# A nanobody against a Moumouvirus ankyrin repeat protein

An isoleucine on a helix, followed in sequence by an asparagine and a lysine, marks the site studied here. The target is an ankyrin repeat-containing protein from Moumouvirus, possibly just one domain of it, and the binder is a 118-residue nanobody.

Target sequence: MINEYEFKKYLVDAIRIDNINSAIELIKKHKYYNVALDTSIKENYIMLVKYLIINKYCSIDDAIIISLENLQMEIFSYLKKFVTDLKPLLNVVILNNNADSIIQIMEKIQDPYNFFY

Starting nanobody: QVQLVESGGGLVQPGGSLRLSCAASGFTFSNYAMNWYRQVPGQGLEWVTSISTEGDTLYADSVKGRFTVSRDNPKSTVSLQMNSLKPEDTGVYYCMAEDVRYSNSEHWGQGTQVTVSS

Predicted complex (target, then binder):
């Protein structure tokens, strides 16, 4: 049995060589779903985010917050289709982040493809 | 050749029911999550529901409690039972298959028209 730190290390390795099948087998075996979600979003590995969400292993709300906080706008764009009201989630982001980060996040929501702000 | 063919659309009164079906061929159906989208005239596609390879379901808030998605892996079909239909449910309904393990794995059907009108 491996711990969450070792699991994250092996998961990052699988993600970085684009080995989705190994990543899924690690998740099935060890069931560290929240670590897998956070890691997948931070690595911008949308395929694994989709796997975790569609199989209901992870909260959509948590995934949206993590994606916004990490400026993963492709992942956010995918996730927002599952919710009708983003305001409560945006309020969580506002409450938990500094002003510079909030400005950057809000600018990306309005113009997700503009990297020159 | 990958194909997805929707059927079961039609004209129905408000409060009525329809059952849509999507027949799949040309890929390993059990590896694909199945989705229903709808197109309201003059607007973009709206996600309606998804069913995972394991049978877990997600629904848009606008259809929760009224729509039920199901899949039959031996028959390579996904179905959408639509109850308590409203005029705002009117649109072209598309099924979409996606293997979430791969980018650009989406396969789309041609759509079936659902019209809810008194």
């Amino acid at each position: 049995m491996i711990n969450e730190y070792e699991f994250k290390k092996y998961l990052v390795d699988a993600i970085r060589i684009d080995n989705i099948n190994s990543a899924i087998e690690l998740i099935k075996k060890h069931k560290y779903y929240n670590v897998a979600l956070d890691t997948s979003i931070k690595e911008n590995y949308i395929m694994l985010v989709k796997y975790l969400i569609i199989n209901k292993y992870c909260s959509i709300d948590d995934a949206i917050i993590i994606s916004l906080e990490n400026l993963q706008m492709e992942i956010f764009s995918y996730l927002k289709k599952f919710v009708t009201d983003l305001k409560p989630l945006l309020n969580v982001v506002i409450l938990n982040n500094n002003a510079d980060s909030i400005i950057q996040i809000m600018e990306k929501i309005q113009d997700p493809y503009n990297f020159f702000y | 050749q990958v194909q997805l063919v929707e059927s079961g659309g039609g004209l129905v009164q408000p409060g009525g029911s329809l059952r849509l079906s999507c027949a799949a061929s040309g890929f390993t159906f059990s590896n694909y999550a199945m989705n229903w989208y709808r197109q309201v005239p003059g607007q973009g596609l709206e996600w309606v529901t998804s069913i995972s390879t394991e049978g877990d379901t997600l629904y848009a808030d606008s259809v929760k409690g009224r729509f039920t998605v199901s899949r039959d892996n031996p028959k390579s079909t996904v179905s959408l039972q639509m109850n308590s239909l409203k005029p705002e449910d009117t649109g072209v309904y598309y099924c979409m298959a996606e293997d979430v393990r791969y980018s650009n794995s989406e396969h789309w059907g041609q759509g079936t028209q659902v019209t809810v009108s008194s």

Nothing here is measured: the structures are computed, and each change is judged by how a predictive model rates the interface. Numbering is sequential along each chain, with no antibody scheme.

That isoleucine is the target's I54, and the binder's CDR2 initially lies against it. CDR3 reaches target I20, N21, I24, K50 and Y51, while the framework meets target K81, F82 and T84. Each trial changes the binder and is compared with the running best, at first the starting design.

## Trial 1: L58Y

With L58Y, predicted affinity falls sharply. Binder L58, in CDR2, rests against target I54, K56 and F82, and the variant cannot be placed reliably. Tyrosine's rigid ring and polar tip may fit this largely oily patch poorly.

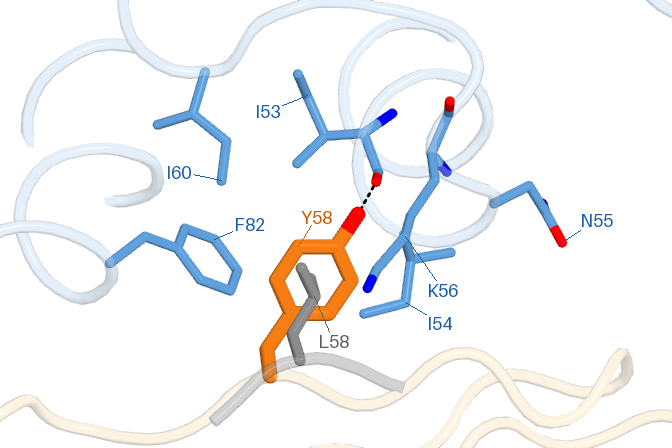
L58Y near target I54, K56 and F82, with the old side chain gray, the new one orange and target residues blue. Dashes in these pictures mark polar contacts in a single prediction; the description keeps to bonds found in a majority of the models.

## Trial 2: S52Y and D56E

Together, S52Y and D56E are predicted to be very harmful. In CDR2, S52 touches target I54 and hydrogen-bonds to N55, while D56 lies against target N55 and K56. Both side chains grow and the binding position becomes uncertain, but this trial cannot divide the blame.

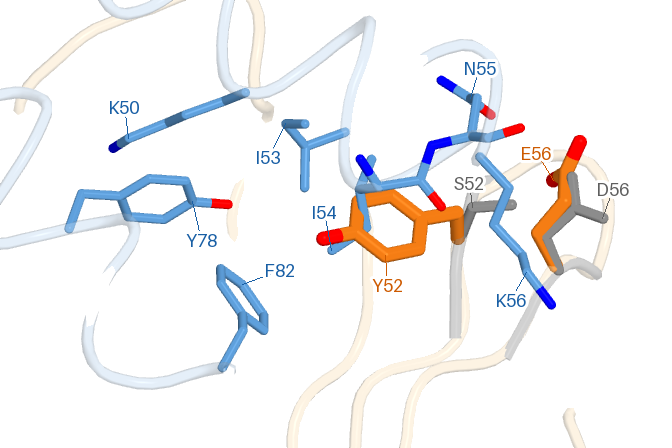
S52Y and D56E overlaid on the earlier pose, near target I54, N55 and K56.

## Trial 3: S50Y and L58W

Predicted affinity drops steeply with S50Y and L58W. Both original CDR2 residues contact target I54, so two large rings may crowd it. No dependable arrangement emerges to check this.

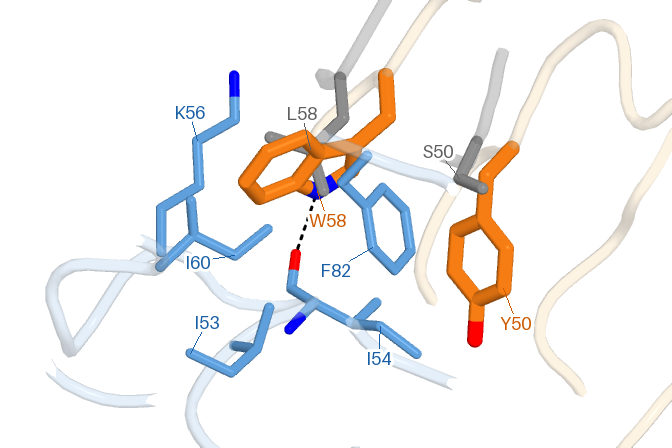
S50Y and L58W near target I54, K56 and F82.

## Trial 4: T53Y

T53Y brings a large fall in predicted affinity. This CDR2 threonine only grazes target N55, so lost contacts hardly explain why the model can no longer place the binder securely.

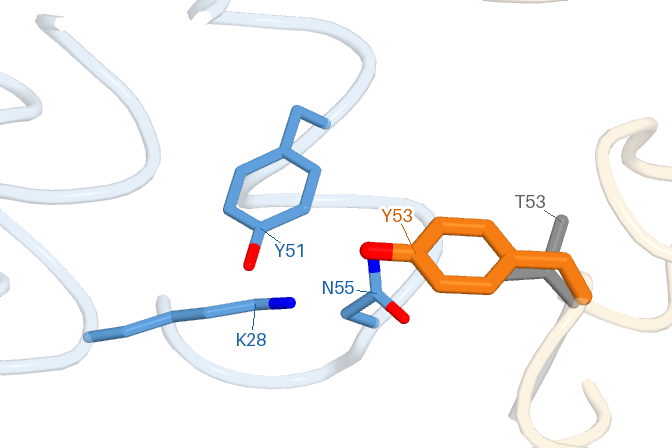
T53Y near target K28, Y51 and N55.

## Trial 5: S52V

S52V is predicted to do considerable harm. Valine is branched and lacks the hydroxyl suited to hydrogen-bonding with target N55. Either difference could account for the now uncertain docking.

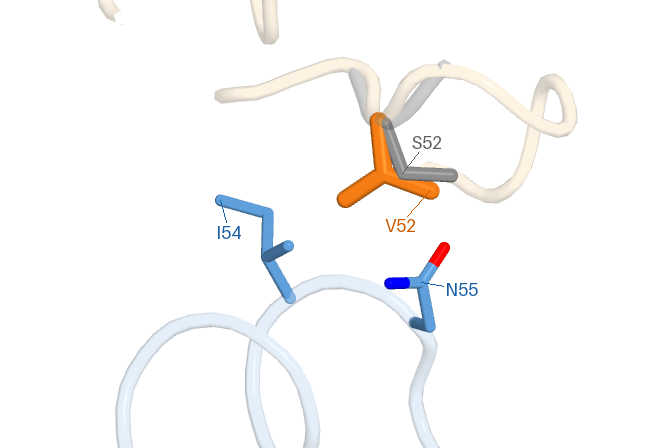
S52V overlaid on the earlier pose, beside target I54 and N55.

## Trial 6: R101F

Predicted affinity falls with R101F. In CDR3, arginine lies against target I20 and I24 and hydrogen-bonds to N21. Phenylalanine offers an oily surface but no polar tip, which may be why its placement is unreliable.

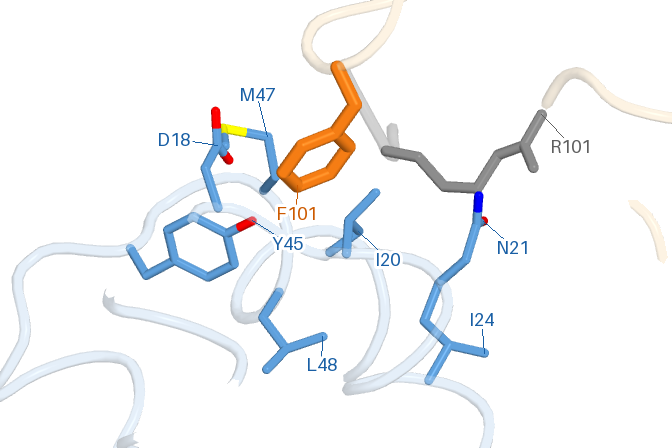
R101F overlaid on the earlier pose, near target I20, N21 and I24.

## Trial 7: S52R

S52R lowers predicted affinity greatly, leaving no trustworthy complex. Arginine can donate hydrogen bonds, but it is probably too long to take serine's place beside target I54 and N55.

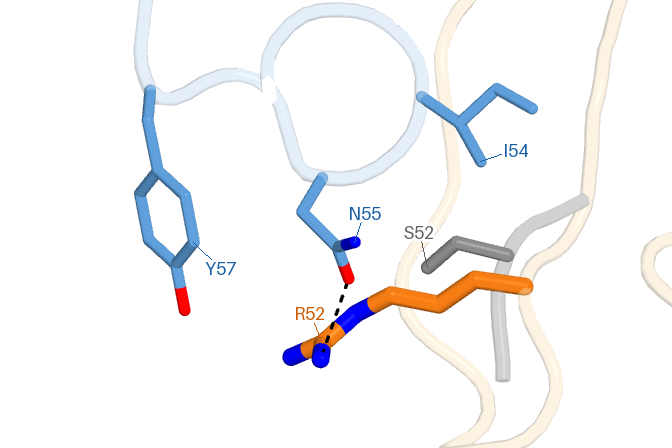
S52R near target I54, N55 and Y57.

## Trial 8: S52Y

On its own, S52Y is predicted to be very harmful, again without a secure docking. The tyrosine, presumably too bulky beside target I54 and N55, is therefore enough to explain trial 2. The effect of D56E remains unknown.

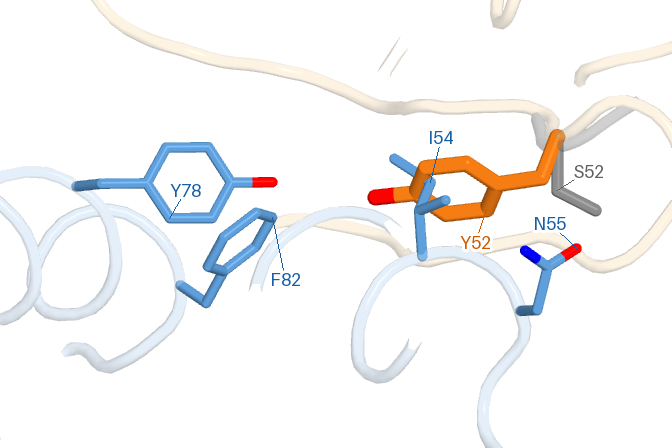
S52Y overlaid on the earlier pose, near target I54, N55 and F82.

## Trial 9: S52L and R101G

Combining S52L with R101G sends predicted affinity far down. Neither new side chain can hydrogen-bond to target N55 or N21, and glycine has nothing to lay against target I20 and I24. The modelled complex is doubtful, and the two effects cannot be separated.

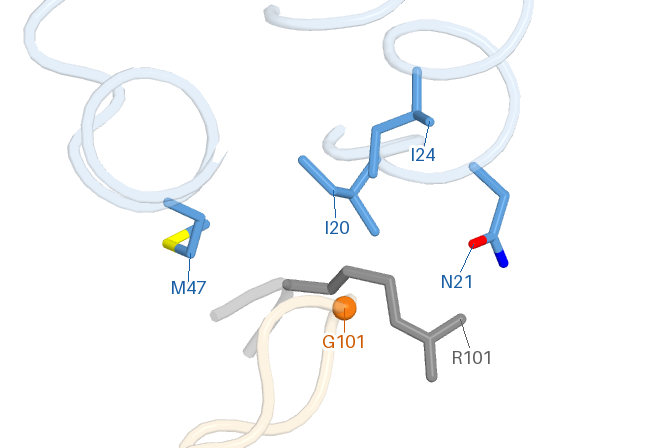
R101G overlaid on the earlier pose, near target I20, N21 and I24.

## Trial 10: S103E

With S103E, predicted affinity rises. The CDR3 serine only brushes target M47, whereas glutamate settles against it, suggesting that extra reach helps at this edge. No salt bridge appears for the new charge. This design becomes the running best.

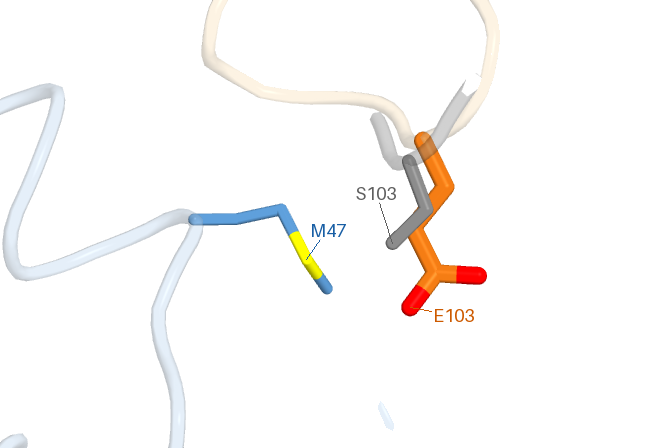
S103E beside target M47.

## Trial 11: S50N

S50N is predicted to be very harmful. In the running best, binder S50 only skims target I54, yet the variant has no reliable placement. A larger polar group may be hard to accommodate against that hydrocarbon side chain.

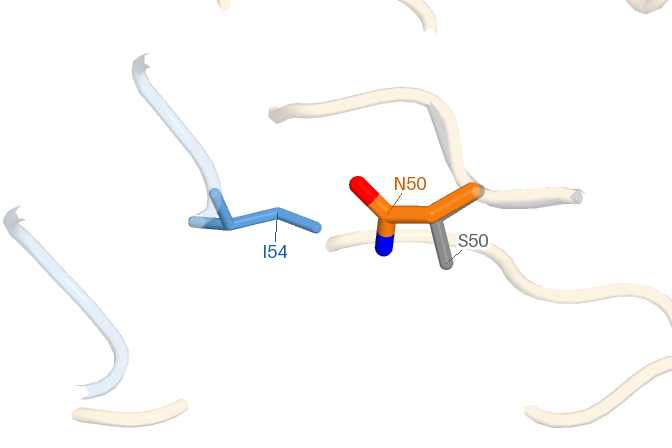
S50N overlaid on the earlier pose, beside target I54.

## Trial 12: Y102R

Y102R reduces predicted affinity. The CDR3 tyrosine hydrogen-bonds to target N21 in the running best, while arginine makes only glancing contact with target M47. Losing that bond is a plausible cause.

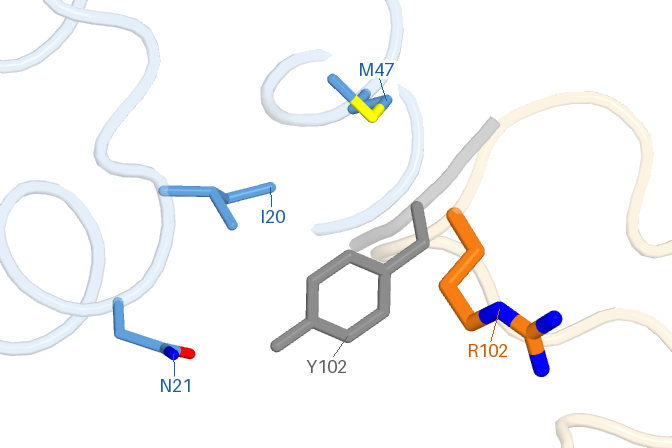
Y102R near target I20, N21 and M47.

## Trial 13: S52G and L58K

Predicted affinity plunges with S52G and L58K, and the docking becomes uncertain. Glycine removes the side chain beside target I54 and N55. Lysine brings a positive charge near target K56 and the nonpolar I54 and F82. Either could be responsible.

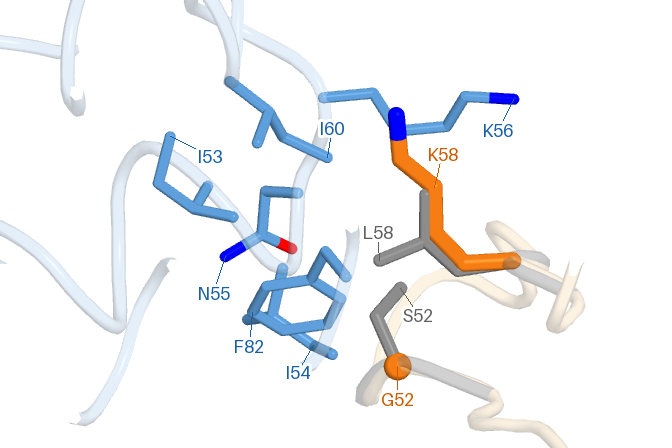
S52G and L58K overlaid on the earlier pose, near target I54, N55, K56 and F82.

## Trial 14: S52T

Even the conservative S52T is predicted to do great harm. Threonine keeps the hydroxyl and adds just a methyl group, yet the binder loses its well-defined placement. Together with the other substitutions here, this suggests very little spare room beside target I54 and N55.

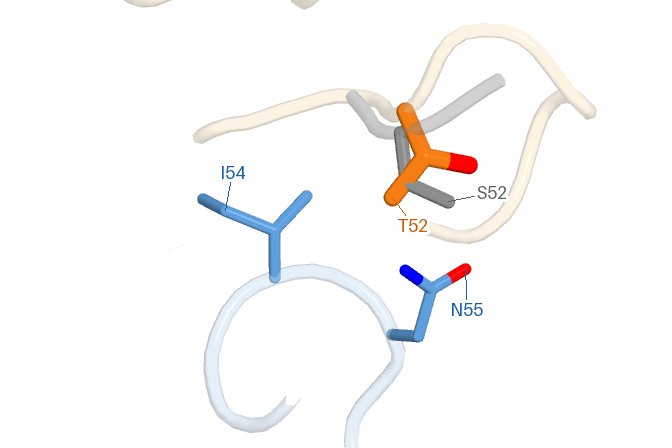
S52T beside target I54 and N55.

## Trial 15: D56S

D56S is predicted to be helpful. The binder's aspartate lies against target K56, whereas serine rests on target N55. Elsewhere, binder S50 closes in on target I54, and binder E54 contacts target N55 and hydrogen-bonds to Y51. Giving up an acid beside a lysine looks costly, but the smaller, neutral residue may let CDR2 seat better. The running best now carries D56S and S103E.

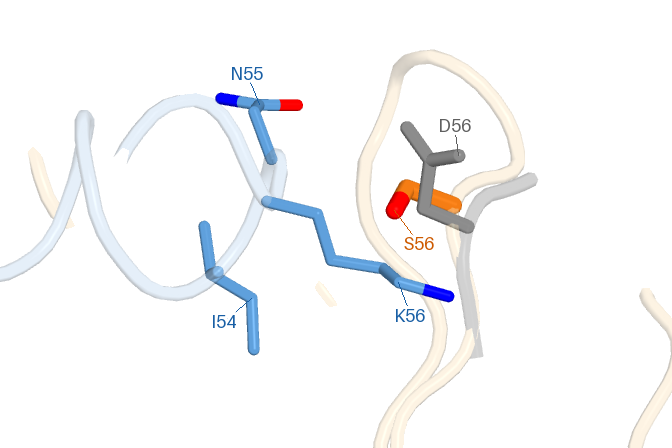
D56S near target I54, N55 and K56.

## Trial 16: A33V and N104G

Predicted affinity rises with A33V and N104G. In CDR1, alanine scarcely reaches target I54, while valine presses against it, a natural pairing of branched hydrocarbons. Position 104 in CDR3 has no persistent target contact before or after, and the salt bridge from binder E98 to target K50 disappears. Valine offers the clearer explanation, but glycine could influence loop shape, and neither is tested alone. Both join the running best.

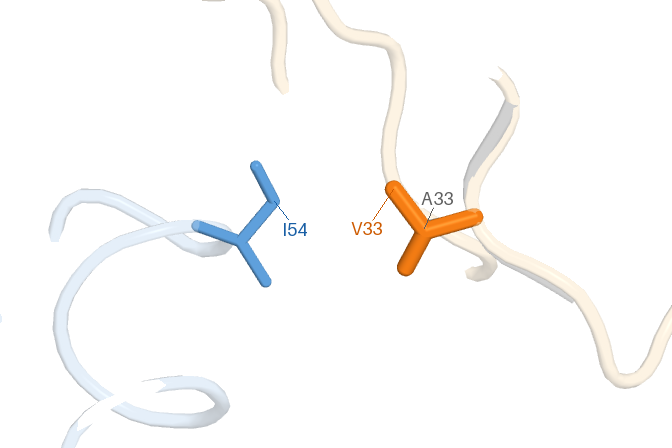
A33V beside target I54.

## Trial 17: V100A

V100A causes a steep fall in predicted affinity. This CDR3 valine sits against target K50 and Y51, while alanine only brushes target M47 and K50. Binder E98 regains its salt bridge, which apparently cannot make up for the lost packing.

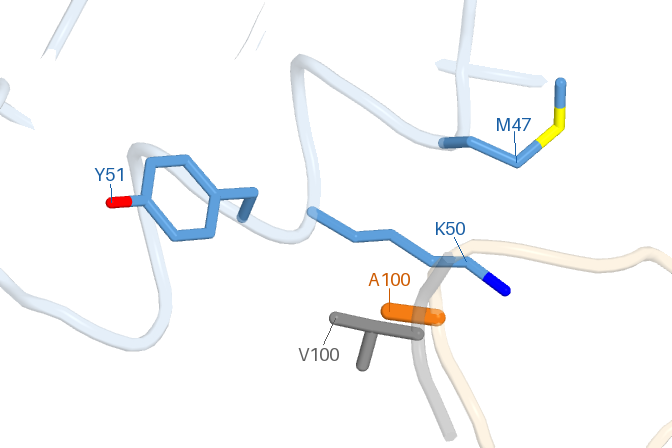
V100A near target M47, K50 and Y51.

## Trial 18: V100Q

V100Q is predicted to be harmful, though less so than alanine. Glutamine keeps contact with target K50 but loses Y51, while binder S56 gains a hydrogen bond to the backbone of target I54. Both substitutions suggest that valine's contact with the tyrosine matters.

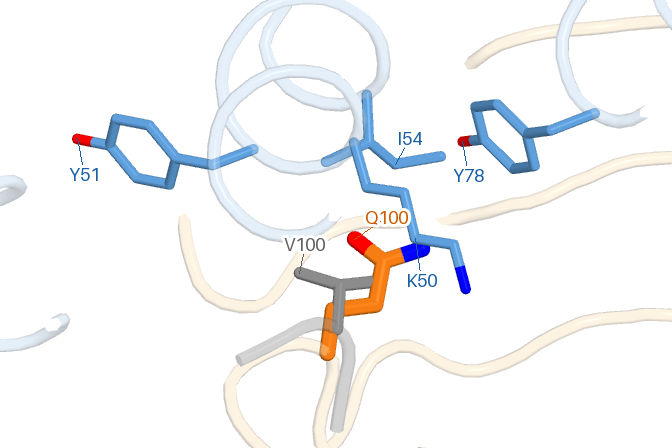
V100Q near target K50, Y51 and I54.

## Trial 19: R101F

Retested in the current running best, R101F lowers predicted affinity. Phenylalanine touches target I20 and N21 but loses the I24 contact and the hydrogen bond. Binder V100 also slips off target K50 and Y51, and binder S50 off target I54. The E98 salt bridge returns and binder S56 bonds to the target's I54 backbone, but these gains seem insufficient. Arginine may help position the wider interface.

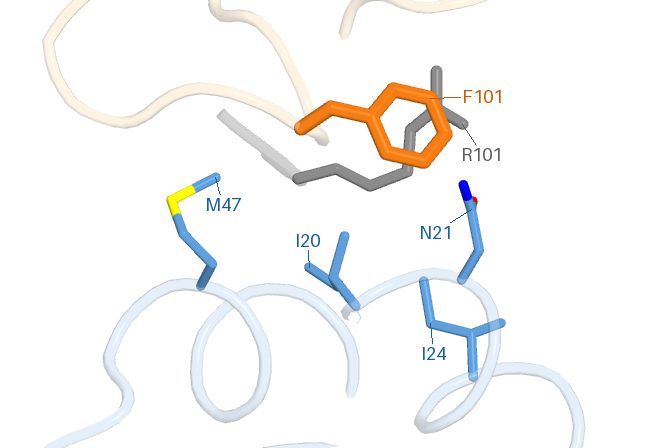
R101F near target I20, N21, I24 and M47.

## The final design

The best design overall comes from trial 16 and carries A33V, D56S, S103E and N104G. Its predicted affinity is far above the start's, and its interface is modelled with confidence.

Final nanobody: QVQLVESGGGLVQPGGSLRLSCAASGFTFSNYVMNWYRQVPGQGLEWVTSISTEGSTLYADSVKGRFTVSRDNPKSTVSLQMNSLKPEDTGVYYCMAEDVRYEGSEHWGQGTQVTVSS

In this model, binder S52 hydrogen-bonds to target N55, S56 to that residue's backbone, and E54 to target Y57. The backbone of binder T57 bonds to target K56. Binder E103 is no longer among the clear contacts, so its packing against target M47 may not be the whole story.

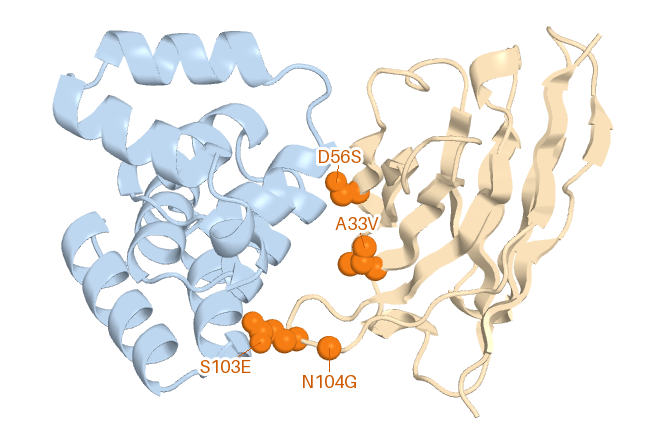
The final complex, with the target pale blue, the binder pale orange and side chains that differ from the start as orange spheres.

## What this target wants from a binder

The predictions favor a close fit around target I54, with nonpolar V33 and L58 and small serines at binder positions 50 and 52. Position 52 looks especially strict, rejecting even threonine. Beside target N55, binder position 56 does better with serine than aspartate.

In CDR3, they favor compact, hydrophobic V100 against target K50 and Y51, and long, polar-tipped R101 across target I20, N21 and I24. Tyrosine is preferred to arginine at binder position 102, and glutamate to serine at 103. Framework residues Y37, W47 and D61 keep their contacts with target K81, F82 and T84, though their importance is untested.

The predictions argue against added bulk at binder positions 50, 52, 53 and 58, and against giving up V100's packing or R101's hydrogen bond. The salt bridge to target K50 appears dispensable by comparison.